# Covering a helix, a loop and a lysine-rich edge: a minibinder for a bacterial HNH domain-containing protein

The surface to be covered is a compact patch built from two helices, the loop that joins them, a nearby strand residue and a second loop. It belongs to an HNH domain-containing protein from Bacteria, a family best known for DNA-cutting enzymes. Every structure and every binding outcome below is a computed prediction, not a laboratory measurement.

Target, HNH domain-containing protein: MNLTQEQLKQIWFKAKNAGAENDRNGFRKDKYGAWIKWSDYGNRNSQYGWEVDHIIATANGGSDTMSNLCPLHWKNNASKSGSRFL

On the target, the first helix offers Glu6, Lys9, Gln10, Phe13 and Lys14. The joining loop runs from Ala15 to Gly19, the next helix adds Ala20, Asp23 and Arg24, the strand gives Arg28, and the second loop gives Thr65, Met66 and Ser67. The patch is therefore mostly polar and rich in positive charge, with Phe13 as its aromatic feature.

Starting minibinder, 65 residues: SEEEEADIVFYSQLMKIQEENVAAGGSLYTDEELNAIVDRAEKMSPAEKKAYAKQLKEELKRRLA

A model of the two together, with the target as the first chain:
Amino acid sequence: MNLTQEQLKQIWFKAKNAGAENDRNGFRKDKYGAWIKWSDYGNRNSQYGWEVDHIIATANGGSDTMSNLCPLHWKNNASKSGSRFL
Amino acid sequence: SEEEEADIVFYSQLMKIQEENVAAGGSLYTDEELNAIVDRAEKMSPAEKKAYAKQLKEELKRRLA
């Protein structure tokens, strides 16, 4: 999936606000409470790396509309089918 | 599509709210208010999202006044 910077920013703004200072420094939380950093999008080498996930997978008819896209820490995205943290 | 139009309208307005709050140093909205806006919209129909976006636009104007 190819996302524009505008689309990516819209998805980022779905992430949980967790303090104005943190937001100013580019930090928010995913829906599971993991810290994510705006600039670390797609970086699985960062402890704050994050990715865009389909709530309903494309294979199951999920759309690419904003309603079906969410920001997740890369560890939470990798393990969303089952987890100790999720 | 109706869902796509509603998402465009709502998420554009959300982006404006978030950007204005950042510019104001976090003084226009609390974290709780911002997070509730997102959570509420996730439960809304397309028509409800469009109406909510209009409501949010008016509220932002009031907070900026």

The binder meets this patch with two helices. On helix 1, Asp7 hydrogen-bonds to the 66–67 loop, Met15 and Gln18 lie against Phe13, and Val22 sits farther along. On helix 2, Asp31, Leu34 and Asn35 face the joining loop, Val38 covers Lys14, and Asp39 forms a salt bridge with Lys16.

## Step 1: D7Q, L34I, V38L

Would D7Q on helix 1, combined with L34I and V38L on helix 2, be considered an affinity-maturing change?

Prediction: No, the trio is expected to erode affinity severely. Asp7 had hydrogen bonds to Ser67 and to the backbone of Met66 and Ser67, Leu34 covered Asn17, and Val38 covered Lys14. With the replacements, the model finds no dependable placement for the binder. Gln is longer than Asp and uncharged, which may disturb the loop contact, but the three changes cannot be separated. The starting design stays the running best.

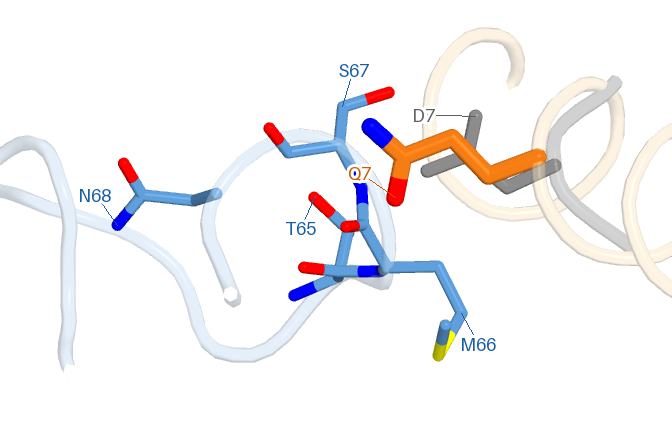
Binder replacement D7Q, laid onto the earlier pose, near target Thr65, Met66, Ser67 and Asn68; old side chain gray, new one orange, target residues blue. These views use one predicted model apiece and draw its polar contacts as dashes; the description keeps to bonds found in a majority of the models.

## Step 2: M15E, N35D

If we make M15E in the middle of helix 1 and N35D on helix 2, do we lose affinity?

Prediction: No, we are expected to gain it. Met15 lay against target Glu6, Lys9, Gln10 and Phe13; Glu15 keeps Phe13 and adds a salt bridge with Lys9, which binder Glu19 now also engages. Asp35 keeps Asn35's contact with Lys16 and its hydrogen bond to the backbone of Asn17, and adds one to the Asn17 side chain. Negative charge beside Lys9 probably helps, though the pair was tested together. Both replacements join the running best.

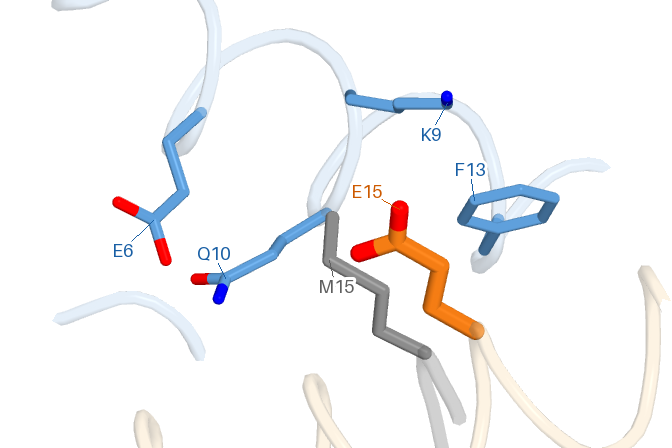
Binder replacement M15E near target Glu6, Lys9, Gln10 and Phe13.

## Step 3: G26M, D35A

True or false: relative to the running best, G26M in the loop between the helices and D35A on helix 2 would favor binding to the target.

Prediction: False; together they would strongly disfavor modelled binding. Gly26 only grazed target Ala20, while Asp35 touched Lys16 and hydrogen-bonded to Asn17. Afterward, no reliable interface is modelled. Ala cannot make Asp35's side-chain hydrogen bonds, a likely part of the loss, but G26M may contribute too. The running best is unchanged.

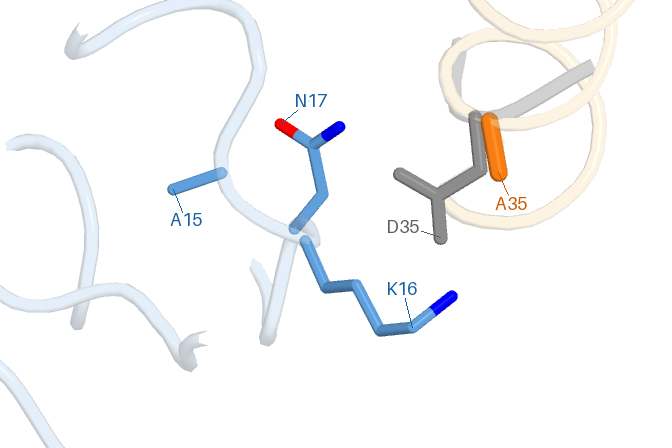
Binder replacement D35A, laid onto the earlier pose, near target Ala15, Lys16 and Asn17.

## Step 4: V22W

Would V22W, toward the end of helix 1, be considered an affinity-maturing change?

Prediction: No, it is expected to erode affinity badly. Val22 rests against target Asp23 and Arg24; with Trp22 the docking becomes uncertain. This replacement stands alone, so the loss belongs to it. Trp is far bulkier than Val, and the space here may be too small for it. Val22 stays in the running best.

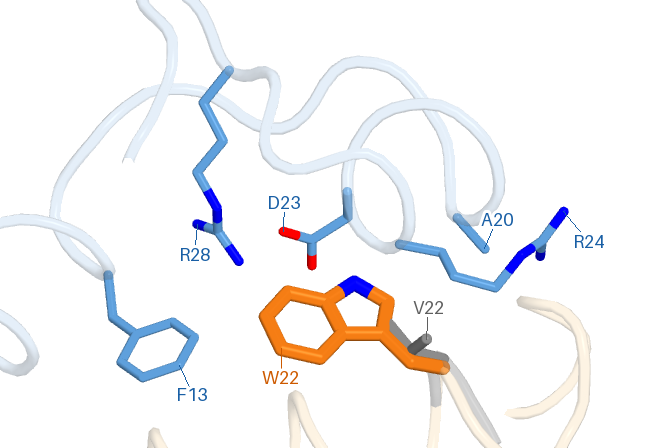
Binder replacement V22W, laid onto the earlier pose, near target Phe13, Ala20, Asp23, Arg24 and Arg28.

## Step 5: G25S

If we make G25S, in the loop between the binder's helices, do we lose affinity?

Prediction: Yes, affinity is expected to fall sharply. Gly25 makes only a glancing contact with target Ala20, and the Ser25 version has no trustworthy pose. So slight a contact does not explain so large a loss. One possibility is that the loop needs glycine's flexibility, which would be a matter of the binder's own shape. Gly25 remains.

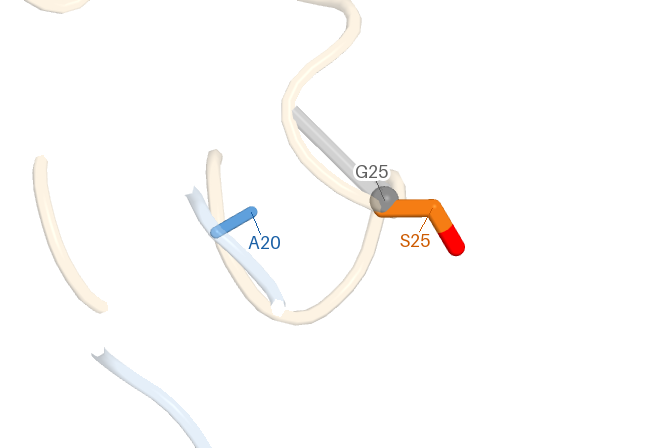
Binder replacement G25S, laid onto the earlier pose, near target Ala20.

## Step 6: D35E

True or false: relative to the running best, D35E on helix 2 would favor binding to the target.

Prediction: False; it would strongly disfavor modelled binding. Asp35 contacts Lys16 and hydrogen-bonds to both the backbone and the side chain of Asn17. Glu35 carries the same charge, yet the predicted interface is no longer secure. Since the charge is unchanged, the extra length of Glu is the likelier problem. Asp35 stays in the running best.

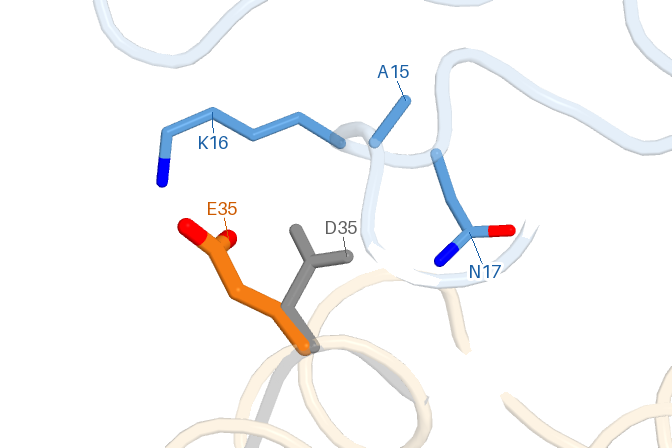
Binder replacement D35E, laid onto the earlier pose, near target Ala15, Lys16 and Asn17.

## Step 7: E15M, V22A, V38D

Would E15M and V22A on helix 1, with V38D on helix 2, be considered an affinity-maturing change?

Prediction: No, the set is expected to erode affinity heavily. Glu15 held a salt bridge with Lys9 and covered Phe13, Val22 touched Asp23 and Arg24, and Val38 covered Lys14. None of these contacts can be placed with confidence afterward. Restoring Met15 removes the charge that pairs with Lys9, which may matter, but the blame is shared among three replacements. The running best stands.

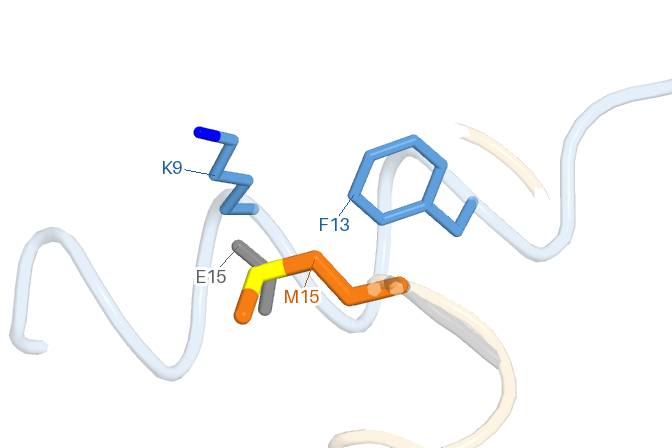
Binder replacement E15M, laid onto the earlier pose, near target Lys9 and Phe13.

## Step 8: S12H, K49S

If we make S12H on helix 1 and K49S on helix 3, do we lose affinity?

Prediction: Yes, affinity is expected to fall steeply. Ser12 just reaches target Gln10, and Lys49 just reaches Ser67. The new model gives no dependable arrangement. Such faint contacts do not account for the size of the drop, and the two replacements cannot be told apart. Both original residues stay.

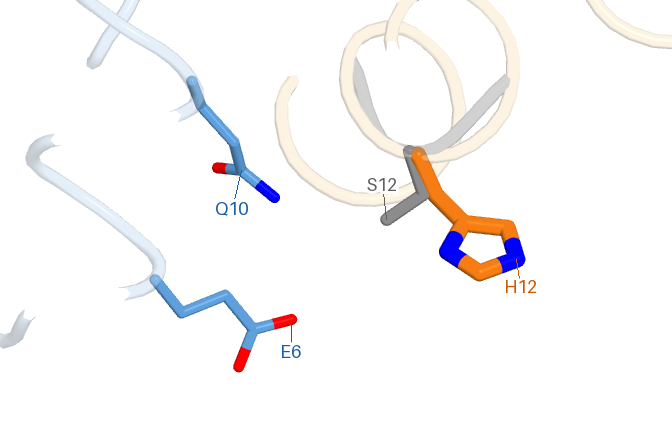
Binder replacement S12H, laid onto the earlier pose, near target Glu6 and Gln10.

## Step 9: V38Q, K49H

True or false: relative to the running best, V38Q on helix 2 and K49H on helix 3 would favor binding to the target.

Prediction: False; they would disfavor modelled binding, though less drastically than a lost pose. Gln38 still covers Lys14 as Val38 did, and His49 still grazes Ser67 as Lys49 did. The contacts are the same in kind, so they do not explain the decline. The running best keeps Val38 and Lys49.

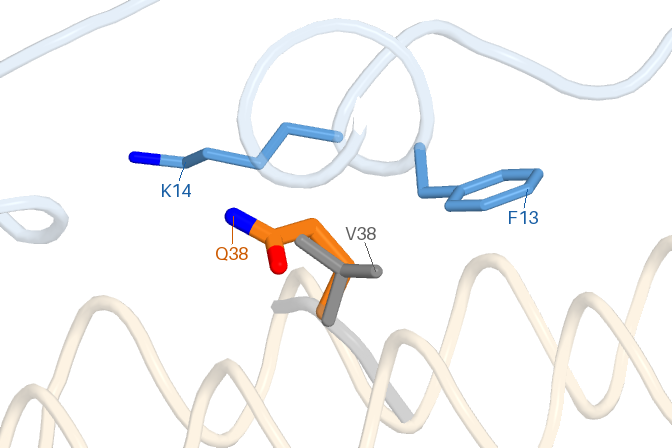
Binder replacement V38Q near target Phe13 and Lys14.

## Step 10: I8L, V9I, D35N

Would I8L and V9I on helix 1, with D35N on helix 2, be considered an affinity-maturing change?

Prediction: Yes, together they are expected to mature affinity. Residues 8 and 9 have no steady target contact before or after. Asn35 keeps the hydrogen bond to the backbone of Asn17 and the contact with Lys16; it now lies against Asn17 instead of hydrogen-bonding to its side chain. These contacts do not clearly explain the gain, and no single replacement can claim it. All three enter the running best, returning position 35 to its starting residue.

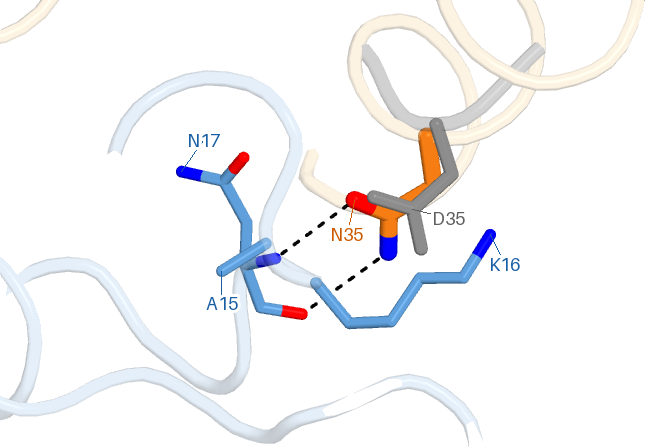
Binder replacement D35N near target Ala15, Lys16 and Asn17.

## Step 11: Q18D, L34F, N35D

If we make Q18D on helix 1 with L34F and N35D on helix 2, do we lose affinity?

Prediction: Yes, affinity is expected to fall a long way. Gln18 covered Phe13 and hydrogen-bonded to its backbone and to Arg28; Leu34 and Asn35 held Asn17. The new set yields no reliable pose. Asp is smaller than Gln and may cover Phe13 less well, but L34F and N35D changed at the same time. The running best is kept.

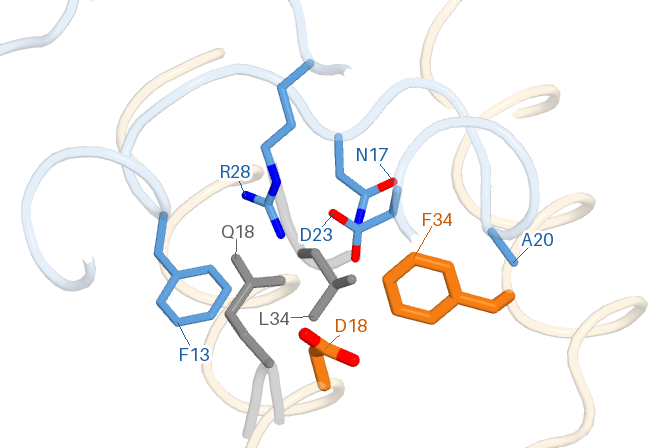
Binder replacements Q18D and L34F near target Phe13, Asn17, Ala20, Asp23 and Arg28.

## Step 12: Q18F

True or false: relative to the running best, Q18F on helix 1 would favor binding to the target.

Prediction: True, as modelled, and the replacement is tested alone. Phe18 gives up Gln18's hydrogen bonds but lies against both Phe13 and Arg28. Elsewhere, binder Tyr11 gains Gln10 and Phe13, and Val22 gains Asp23, while Asp7 loses its hydrogen bonds to Met66 and Ser67. An aromatic ring beside Phe13 probably outweighs those losses. Phe18 joins the running best.

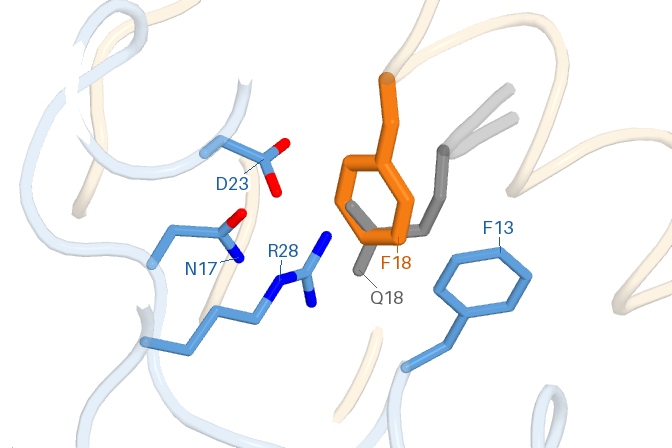
Binder replacement Q18F near target Phe13, Asn17, Asp23 and Arg28.

## Step 13: N21F, L34M, E42Q

Would N21F on helix 1, with L34M and E42Q on helix 2, be considered an affinity-maturing change?

Prediction: No, the trio is expected to erode affinity greatly. The binder shifts on the target. Phe21 loses Asn21's light touch on Ala20, Met34 loses Leu34's contact with Asn17, and Gln42 still only brushes Lys14. The Glu15–Lys9 salt bridge also goes, along with the contacts of Glu3 with Thr65 and Asp31 with Asn17. The shift fits the loss, but its trigger is unclear. The running best remains.

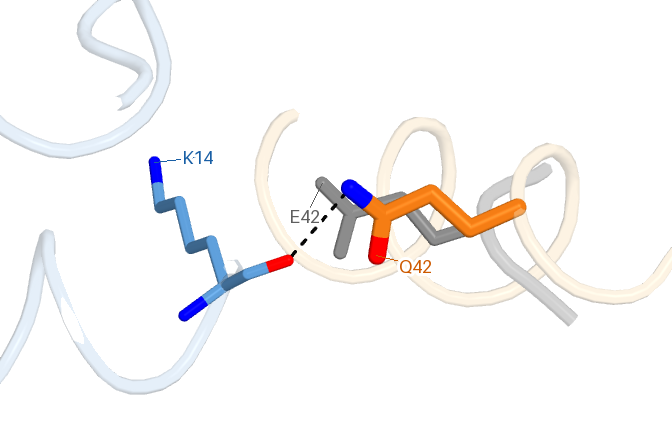
Binder replacement E42Q near target Lys14, with the old binder laid onto the new pose.

## Step 14: D7E, L34F

If we make D7E on helix 1 and L34F on helix 2, do we lose affinity?

Prediction: Yes, affinity is expected to fall dramatically. Asp7 now lies against Met66, and Leu34 against Asn17; neither contact survives in a trustworthy model. Glu keeps the charge of Asp but is longer, and Phe is bulkier than Leu, so either may fit poorly. The running best does not change.

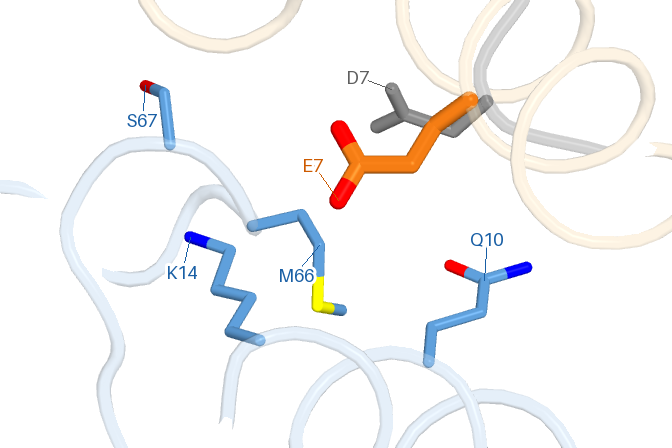
Binder replacement D7E, laid onto the earlier pose, near target Gln10, Lys14, Met66 and Ser67.

## Step 15: E42K

True or false: relative to the running best, E42K on helix 2 would favor binding to the target.

Prediction: False; this single replacement would strongly disfavor modelled binding. Glu42 only skims target Lys14, but with Lys42 no confident interface forms. Placing a positive charge near Lys14 likely introduces repulsion where there had been mild attraction. Glu42 stays.

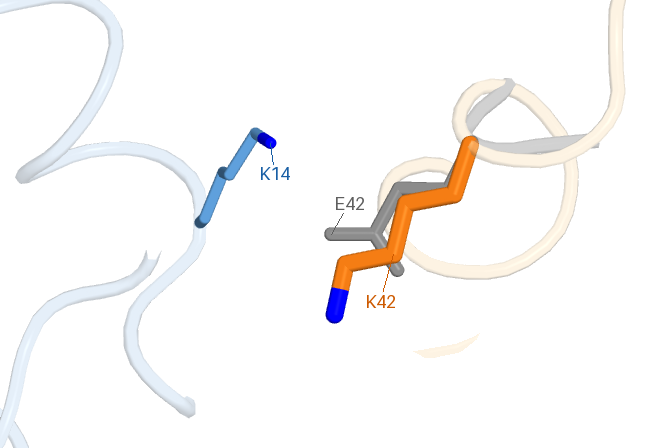
Binder replacement E42K, laid onto the earlier pose, near target Lys14.

## Step 16: D7E, F18L

Would D7E and F18L, both on helix 1, be considered an affinity-maturing change?

Prediction: No, the pair is expected to erode affinity by a large margin. Leu18 still covers Phe13 but loses Arg28, and Glu7 only grazes Gln10 and Met66. Binder Leu14 gains Phe13, yet contacts from Glu3 to Thr65, Val22 to Asp23 and Asn35 to Asn17 disappear. Leu lacks the aromatic ring of Phe, a plausible part of the loss, with D7E a possible partner in it. The running best holds.

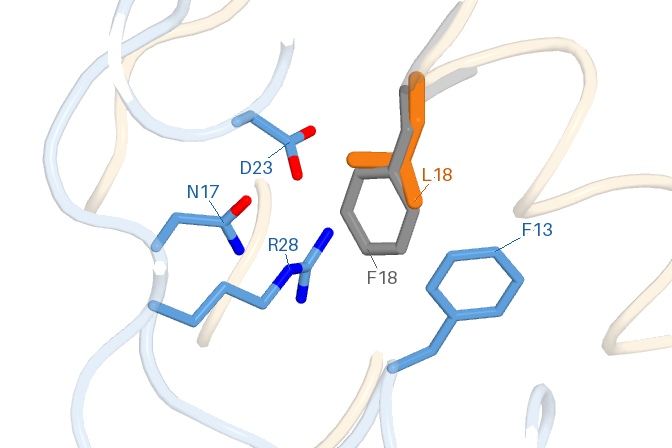
Binder replacement F18L near target Phe13, Asn17, Asp23 and Arg28.

## Step 17: D31K

If we make D31K, at the start of helix 2, do we lose affinity?

Prediction: Yes, affinity is expected to fall very far. Asp31 lies against Asn17 and Ala18 and hydrogen-bonds to the backbone of Gly19. With Lys31 the pose is no longer credible. Lys reverses the charge near a lysine-rich stretch of the target, a likely reason for this single replacement's failure in the model. Asp31 is retained.

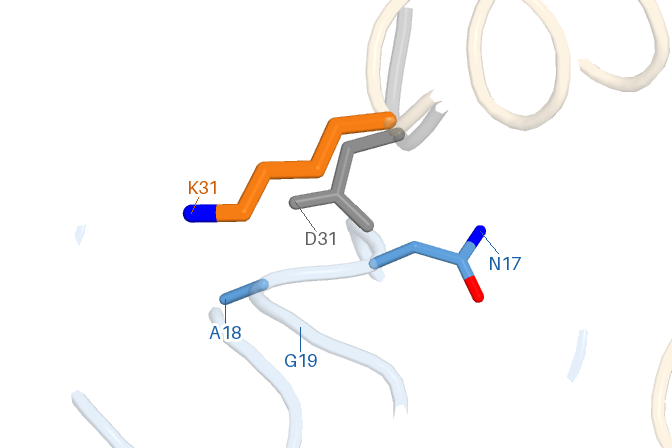
Binder replacement D31K, laid onto the earlier pose, near target Asn17, Ala18 and Gly19.

## Step 18: L8H, V38W

True or false: relative to the running best, L8H on helix 1 and V38W on helix 2 would favor binding to the target.

Prediction: False; together they would strongly disfavor modelled binding. In the running best, Leu8 rests against Glu6 and Val38 against Lys14. Neither contact can be placed reliably afterward. Trp is much larger than Val and may not fit over Lys14, though L8H could be equally responsible. Leu8 and Val38 stay.

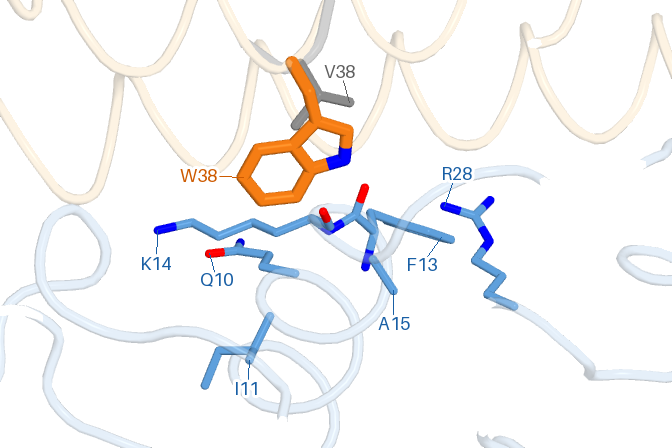
Binder replacement V38W, laid onto the earlier pose, near target Gln10, Ile11, Phe13, Lys14, Ala15 and Arg28.

## The overall best design

The best design is the running best from Step 12. It carries I8L, V9I, M15E and Q18F, has Asn35 as at the start, and is predicted to bind far better than the starting design.

Final minibinder: SEEEEADLIFYSQLEKIFEENVAAGGSLYTDEELNAIVDRAEKMSPAEKKAYAKQLKEELKRRLA

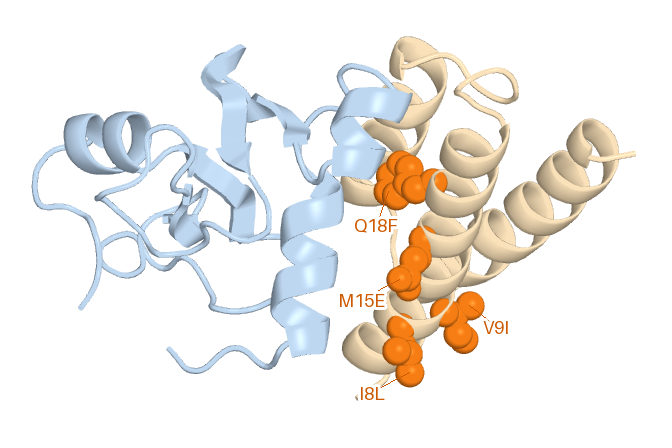
The whole final complex, target pale blue and binder pale orange, with side chains that differ from the start shown as orange spheres.

## What this target wants from a binder

The predictions favor an aromatic side chain at binder position 18, against target Phe13 and Arg28. Phe beat Gln there in a test of its own; Asp and Leu appeared only in losing combinations.

They also favor acids facing the target's lysines. Glu15 pairs with Lys9, and Asp39, never varied, pairs with Lys16. Glu42 should not become Lys, and neither should Asp31, which holds the joining loop. The case for Glu15 is less certain, because it was always changed with other residues.

Position 35 needs a short side chain that can hydrogen-bond to Asn17. Asn and Asp both occur in improved designs, whereas Glu fails alone and Ala fails alongside G26M.

Compact nonpolar residues are the safer choice at 22, 34 and 38. Trp22 fails by itself; the alternatives at 34 and 38 all lost, but only in company. Asp7 likewise outlasted Gln and Glu in mixed tests. Gly25 is best left alone, though its contacts do not say why.

Above all, the predictions advise against added bulk at Val22, positive charge near the lysines, and longer acids where a short one already fits.